Scientist: The target is a lysozyme inhibitor LprI family protein from an unclassified Microbulbifer.

Target sequence: MRNIFLVLFFLSGVVFASEEGGACSGMEHSGDLLCKGDTFVKPCDLGSNWGVTGCNYLRIVEAESELSSIYEKVLTQIENNESASKAKNEFMSAQEKWIEFKDSTCLFMDKSSIARGEWNEQYCILQMTKSRMEALKSYLAHLESLKCGSLECHKSAQW

Starting minibinder: MIFKPNSRLFRQFLDEIKEEIKENPGLDKELAEAYARQIIDVNKEKFGEEAVKELEELYEKFL

Co-folded model of the target and the binder:
Amino acid sequence: MRNIFLVLFFLSGVVFASEEGGACSGMEHSGDLLCKGDTFVKPCDLGSNWGVTGCNYLRIVEAESELSSIYEKVLTQIENNESASKAKNEFMSAQEKWIEFKDSTCLFMDKSSIARGEWNEQYCILQMTKSRMEALKSYLAHLESLKCGSLECHKSAQW
Amino acid sequence: MIFKPNSRLFRQFLDEIKEEIKENPGLDKELAEAYARQIIDVNKEKFGEEAVKELEELYEKFL
Repeated sequence: MRNIFLVLFFLSGVVFASEEGGACSGMEHSGDLLCKGDTFVKPCDLGSNWGVTGCNYLRIVEAESELSSIYEKVLTQIENNESASKAKNEFMSAQEKWIEFKDSTCLFMDKSSIARGEWNEQYCILQMTKSRMEALKSYLAHLESLKCGSLECHKSAQW
Repeated sequence: MIFKPNSRLFRQFLDEIKEEIKENPGLDKELAEAYARQIIDVNKEKFGEEAVKELEELYEKFL
């Protein structure tokens, strides 16, 4: 039957990316989009302080989730590498101390008003989290090069 | 290793909504409440129900 192709197409797992103005319901969210009634909106584009703050909070949550994912990938590679596994506790401790450092640094930025214009606690957290993600990606690439030699390991740097 | 939601930032978000309502009575309170709920739900998905307990308490007090 010719209509079977349409059913298989929808069942193939091709997910249409949500976009501003797209249909939604309930508590749906997608990236930095939140559901307003039946329509996705960008809180950052609402032109209100609470809209921007809420959007940036959501961006922080997504960035921290991504960092957690990269952290687990690095931890897995450490555990699977005979040489690196000896330093597992130091890696875990470094991450815990980095979280404390980030929180303290960004709270200082907020309370002291040392901002460069729009620099605030949320911006501080986003930038530090992105920087930490790059450091952990570098660790992951290095650990993978130890396993397989330089030429082979460049193929595994996909993130 | 568990990232926990920043409850101080969430309180700050809720406080900004309260300030906006006082200064702009036309603010869509139901929309702001829905966003606050959606933010909690995103945190719950990422960090689990126990991690968002303080956010839920702040939200209930805000309502």

Colleague: Every structure and binding verdict here comes from computation, not measurement.

Scientist: Would ordering F3→M with Q38→R give me a better binder than I have now?

Colleague: No, a roughly equivalent one is predicted, so the starting design remains the incumbent. M3 still lies against target E64, L67 and I99 but loses S68. Where Q38 only grazes target L34, R38 reaches H29 and hydrogen-bonds to the G31 backbone, with no net benefit for the pair.

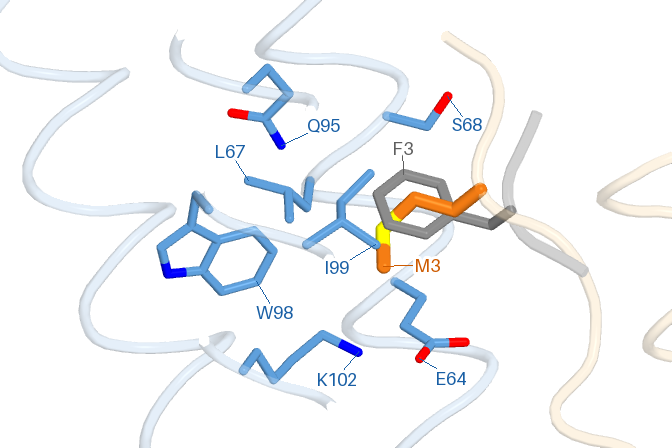
F3→M near target E64, L67, S68 and I99, with the old side chain gray, the new one orange and target residues blue. Dashes in these pictures mark polar contacts in a single prediction; the discussion ignores those that don't recur across predictions.

Scientist: Would you keep or drop a variant with N6→V, R8→M and L31→Y?

Colleague: Drop it; predicted binding suffers badly. In the incumbent, N6 makes a backbone hydrogen bond with target Y57, R8 forms salt bridges to target D110 and E121, and L31 touches target K36 and W50. The variant has no reliable placement, so its contacts are unknown, though methionine cannot replace arginine's charge.

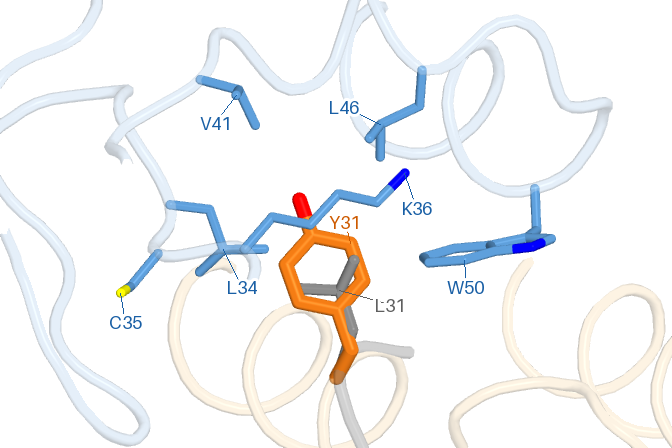
L31→Y beside target K36 and W50.

Scientist: How is the thermodynamic favourability of binding affected by E20→Q, R37→S and F47→L?

Colleague: It is predicted to go down. Q20 still meets target W50, but S37 gives up target M27 and only brushes E28 and H29, while L47 loses target E64. Binder E16 also loses its packing and hydrogen bond with target T53. The shorter side chains may simply cover too little.

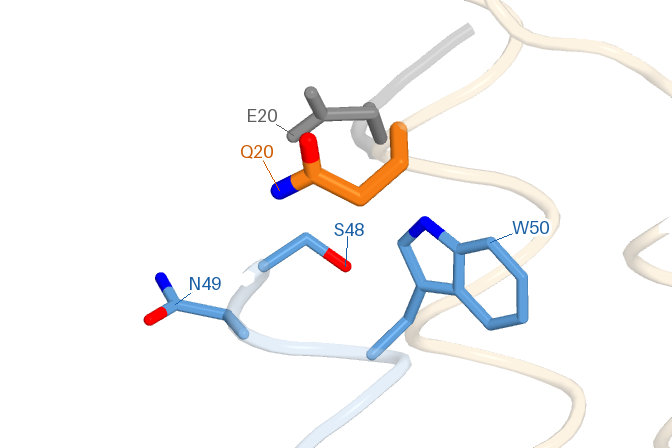
E20→Q beside target S48, N49 and W50.

Scientist: Give me a verdict on P5→V, L31→F and I39→M: tighter, looser or the same?

Colleague: Tighter, as modelled, and this becomes the incumbent. In the binder's second helix, F31 keeps target K36 and W50 and adds L34, C35, V41 and L46. M39 adds target L58 to G54 and Y57, and binder N43 gains a hydrogen bond to Y57. Position 5 only skims Y57 either way. Fuller hydrophobic packing is a plausible cause, though no single change can take the credit.

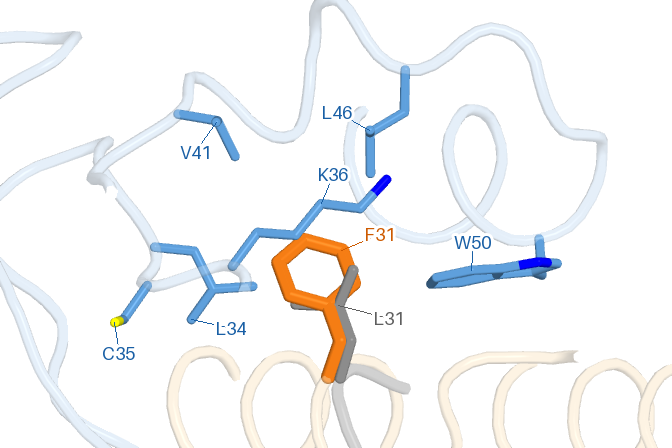
L31→F among target L34, C35, K36, V41, L46 and W50.

Scientist: Do F10→N and E20→M push affinity up or down?

Colleague: Far down, in the prediction. In the first helix, N10 trades ring packing on target Y57 for a hydrogen bond, while M20 stays on target W50. The binder shifts, making some new contacts, but its N6 loses the backbone bond with Y57 and its F13 leaves W50. A small polar group may be a poor substitute for that ring.

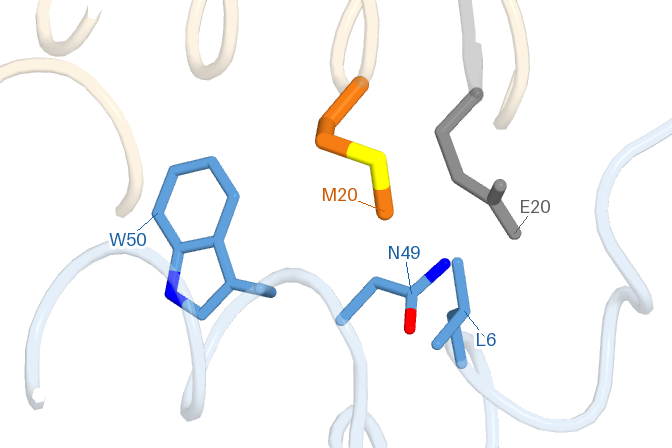
E20→M near target N49 and W50.

Scientist: If we swap in L9→F and I17→M, does the binder hold on any differently?

Colleague: Yes, it is predicted to lose much of its hold. F9 keeps target Y57, E121 and Q122 and adds I125, while position 17 stays against target W50. Binder Q12 replaces F13 on target T53. The larger ring may nudge the helix, but the contacts don't explain so large a loss.

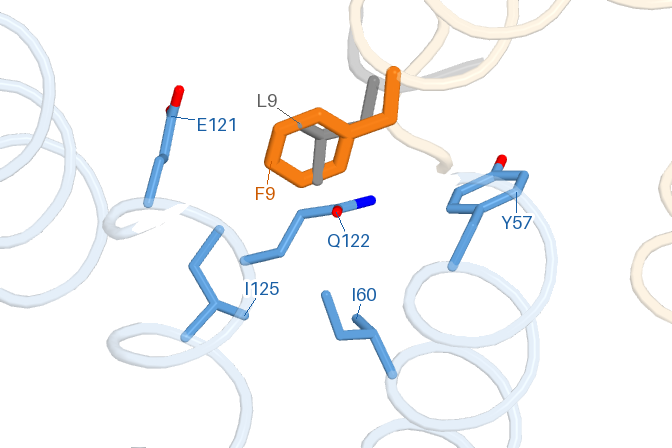
L9→F among target Y57, E121, Q122 and I125.

Scientist: Would ordering L27→F alone get me a better binder?

Colleague: Yes, a better one by prediction, and it is the new incumbent. This loop position touches target W50 before and after. The gain belongs to this change, perhaps because phenylalanine offers the tryptophan a broader, aromatic surface.

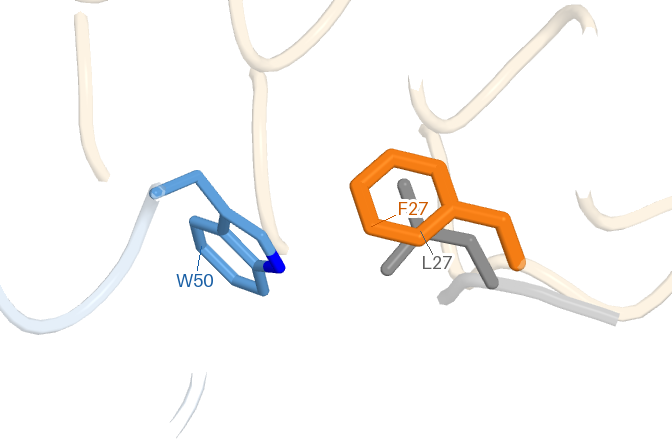
L27→F beside target W50.

Scientist: Would you keep F3→Y or drop it?

Colleague: Either way; predicted binding hardly shifts, so the incumbent stays. Here the loop residue F3 rests against target E64. Tyrosine keeps that contact and adds a hydrogen bond, which may only repay the cost of displacing water.

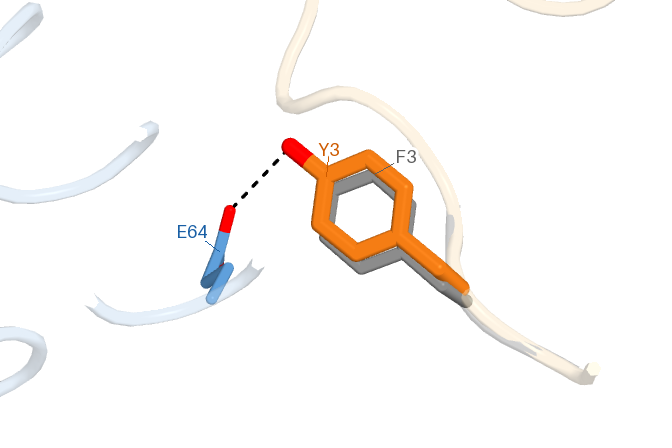
F3→Y beside target E64.

Scientist: How does the favourability of binding respond to F3→Y together with D41→E?

Colleague: It is essentially unaffected in the model. Y3 again hydrogen-bonds to target E64. In the second helix, E41 loses the packing and hydrogen bond that D41 makes with target H29, while binder R37 gains a salt bridge to target E28, possibly in compensation.

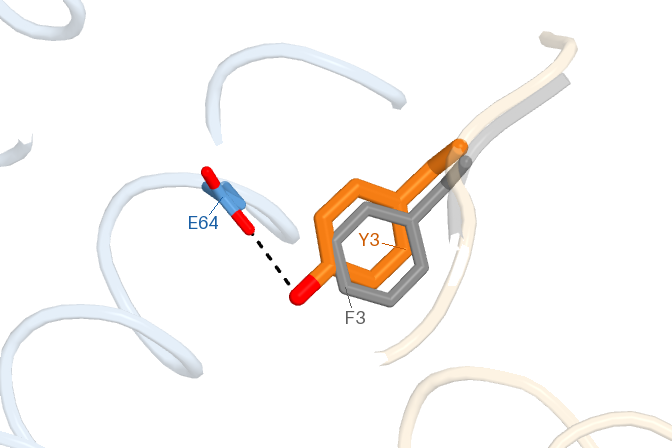
F3→Y in this variant, with target E64.

Scientist: What is the verdict on M1→Y with L55→H: tighter, looser or the same?

Colleague: Much looser, as predicted. At the binder's tip, Y1 keeps target Y71 and exchanges S68 for Q95 and I99. In the third helix, H55 hydrogen-bonds to target Y57, which leucine scarcely reaches. Binder F3 and V5 gain packing, but N6 loses its backbone bond with Y57 and L9 leaves target Q122, suggesting a disturbed first helix.

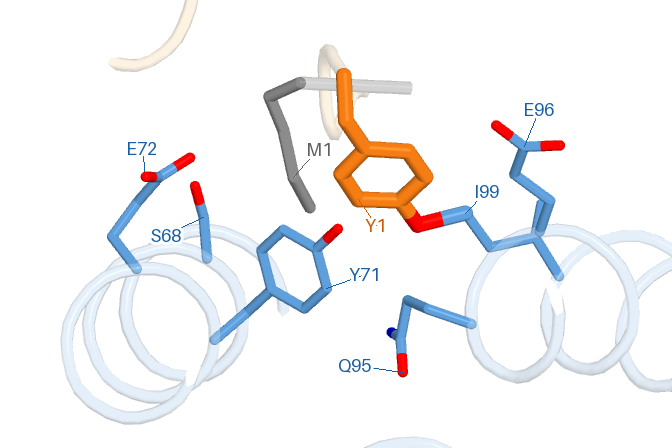
M1→Y near target S68, Y71, Q95 and I99.

Scientist: In your opinion, does F3→H move affinity up or down?

Colleague: Neither direction, the prediction suggests. Histidine sits against target E64 just as phenylalanine does. With tyrosine also neutral, this loop position seems tolerant.

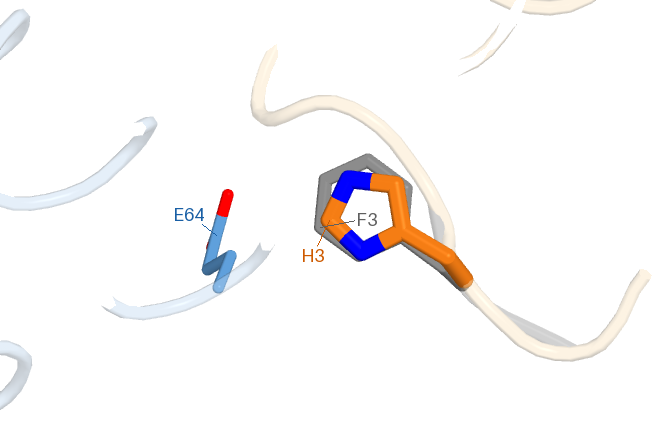
F3→H beside target E64.

Scientist: With M1→R, K46→R and L55→Y swapped in, does the binder's hold change?

Colleague: Yes, its modelled hold weakens greatly. R1 loses methionine's contacts with target S68 and Y71. R46 keeps target S65 but, despite its charge, loses the salt bridge to E62. Y55 presses against target Y57 and hydrogen-bonds to it. Again binder N6 loses its bond with Y57 and L9 leaves target Q122, while binder V42 also leaves target L58.

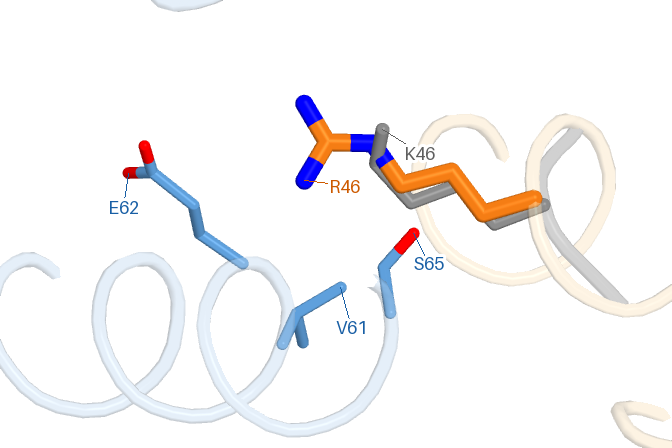
K46→R near target V61, E62 and S65.

Scientist: Would I get a better binder by ordering M39→E?

Colleague: No, a worse one is expected. Glutamate touches the same target residues, G54, Y57 and L58, and binder I17 gains contact with target W50. The likely cost is stripping water from a charged group to set it on a largely nonpolar patch.

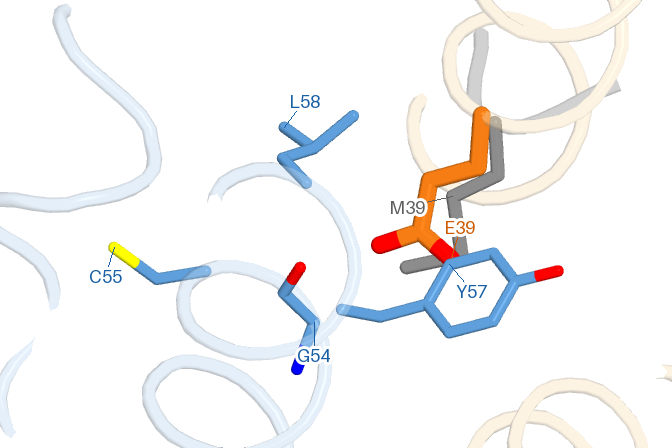
M39→E against target G54, Y57 and L58.

Scientist: Keep or drop the variant with F13→V, F31→H and F47→Y?

Colleague: Drop it; computed binding suffers heavily. V13 retains target T53 but loses W50 and G54. H31 keeps only target K36 from phenylalanine's broad patch. Y47 exchanges packing on target E64 and S65 for a hydrogen bond to the S65 backbone, and binder Q38 and D41 lose hydrogen bonds. Uncovering target W50 probably contributes.

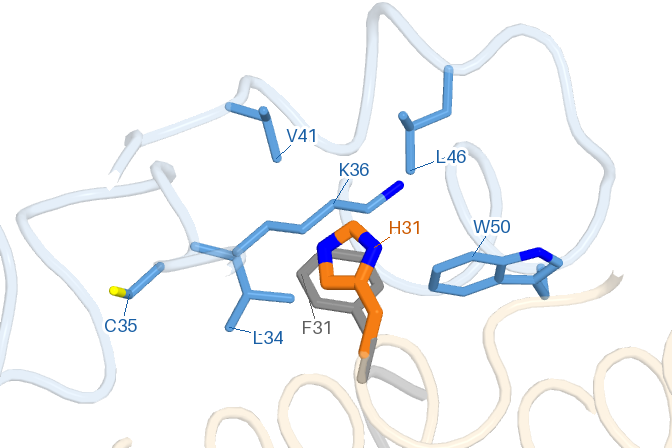
F31→H among target L34, K36, V41, L46 and W50.

Scientist: What do R8→L, L9→F and K46→F do to the favourability of binding?

Colleague: It drops steeply in the prediction. L8 loses the salt bridges to target D110 and E121, and F46 loses the one to target E62, lying against V61 and S65. F9 adds target I60 and I125. The extra hydrophobic contact apparently cannot replace the charge pairs, and F9 may itself be harmful.

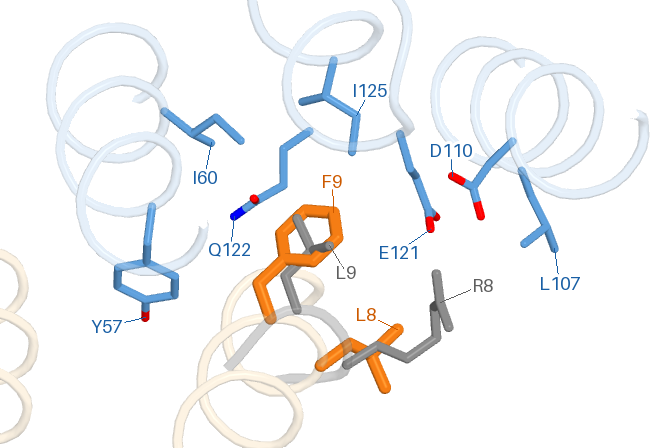
L9→F and R8→L near target Y57, I60, D110, E121 and I125.

Scientist: Tighter, looser or the same with F27→L, Q38→N and L55→N?

Colleague: Far looser, by prediction. L27 still touches target W50 but reverses an earlier gain. The shorter N38 keeps target H29 and L34 while losing glutamine's hydrogen bonds to the G31 and L33 backbone. N55 gains a hydrogen bond to target Y57, and binder K46 loses its salt bridge to target E62. Any of these could contribute.

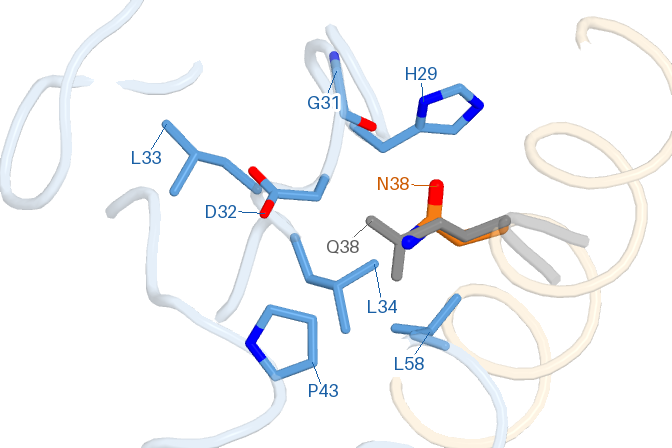
Q38→N near target H29, G31, L33 and L34.

Scientist: Which way do L9→F and F31→V push affinity?

Colleague: Sharply down, as computed. F9 again adds target I60 and I125, but V31 reaches only target K36, losing the rest of the patch, including W50. Valine is hydrophobic but probably too small. Still, every variant carrying F9 fares badly, so the blame cannot be separated.

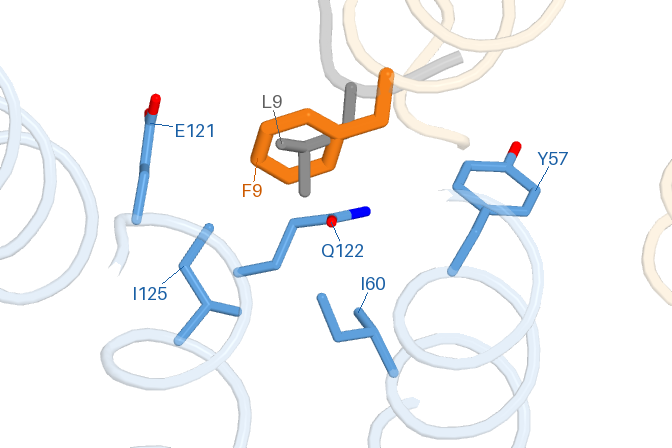
L9→F among target Y57, I60, E121, Q122 and I125.

Scientist: If we swap in Q38→H and A51→G, does the binder hold on differently?

Colleague: Yes, it is predicted to hold on better, and becomes the incumbent. H38 keeps target L34 and gains L58, giving up H29 and the backbone bonds to G31 and L33. Position 51, in the third helix, makes no lasting target contact either way. Binder M1 gains target L67, Q95 and I99, while binder L9 loses target Q122 and D41 loses target H29. New packing may outweigh the lost bonds, but neither change is tested alone.

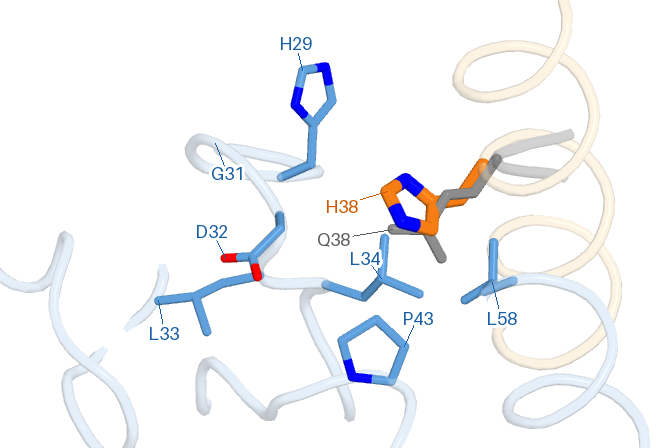
Q38→H near target H29, G31, L33, L34 and L58.

Scientist: Would ordering F10→R, F31→W and Y35→F improve on what I have?

Colleague: No, a much worse binder is predicted, with no dependable bound arrangement to inspect. In the incumbent, F10 lies on target Y57, F31 fills the patch beside target W50, and Y35 hydrogen-bonds to the backbone of target P43 and C55. Added charge, excess bulk or the missing hydroxyl could each be responsible.

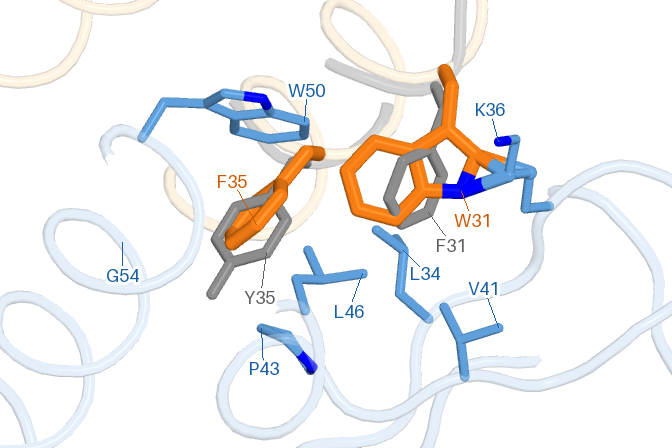
Y35→F and F31→W near target L34, K36, P43, L46 and W50.

Scientist: Which design comes out best overall?

Colleague: The one carrying P5→V, L27→F, L31→F, Q38→H, I39→M and A51→G. It is predicted to bind far better than the start, and its interface is modelled with confidence.

Final sequence: MIFKVNSRLFRQFLDEIKEEIKENPGFDKEFAEAYARHMIDVNKEKFGEEGVKELEELYEKFL

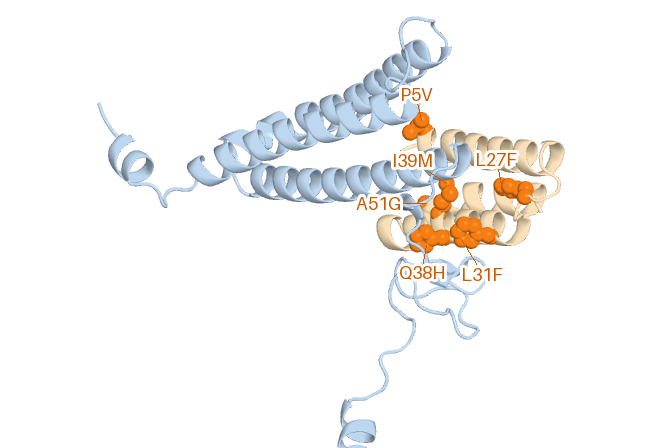
The final complex, with the target pale blue, the binder pale orange and side chains that differ from the start as orange spheres.

Scientist: So what does this target want from a binder?

Colleague: The predictions favor aromatic cover around target W50, supplied by binder F13, F27, F31 and Y35. Only F27's benefit is isolated, but phenylalanine looks best at 31, where variants with valine, histidine, tyrosine or tryptophan all fare badly alongside other changes. Target G54, Y57 and L58 appear to want nonpolar partners such as binder F10 and M39, with H38 alongside. Around that core, the predictions favor keeping binder R8 and K46 paired with target E121 and E62, and Y35 bonded to the target backbone. Binder position 3 is forgiving.

They argue against glutamate at binder position 39 and, less directly, against phenylalanine at 9 or a side chain at 55 that hydrogen-bonds to target Y57. An added contact or hydrogen bond is not in itself a sign of better predicted binding.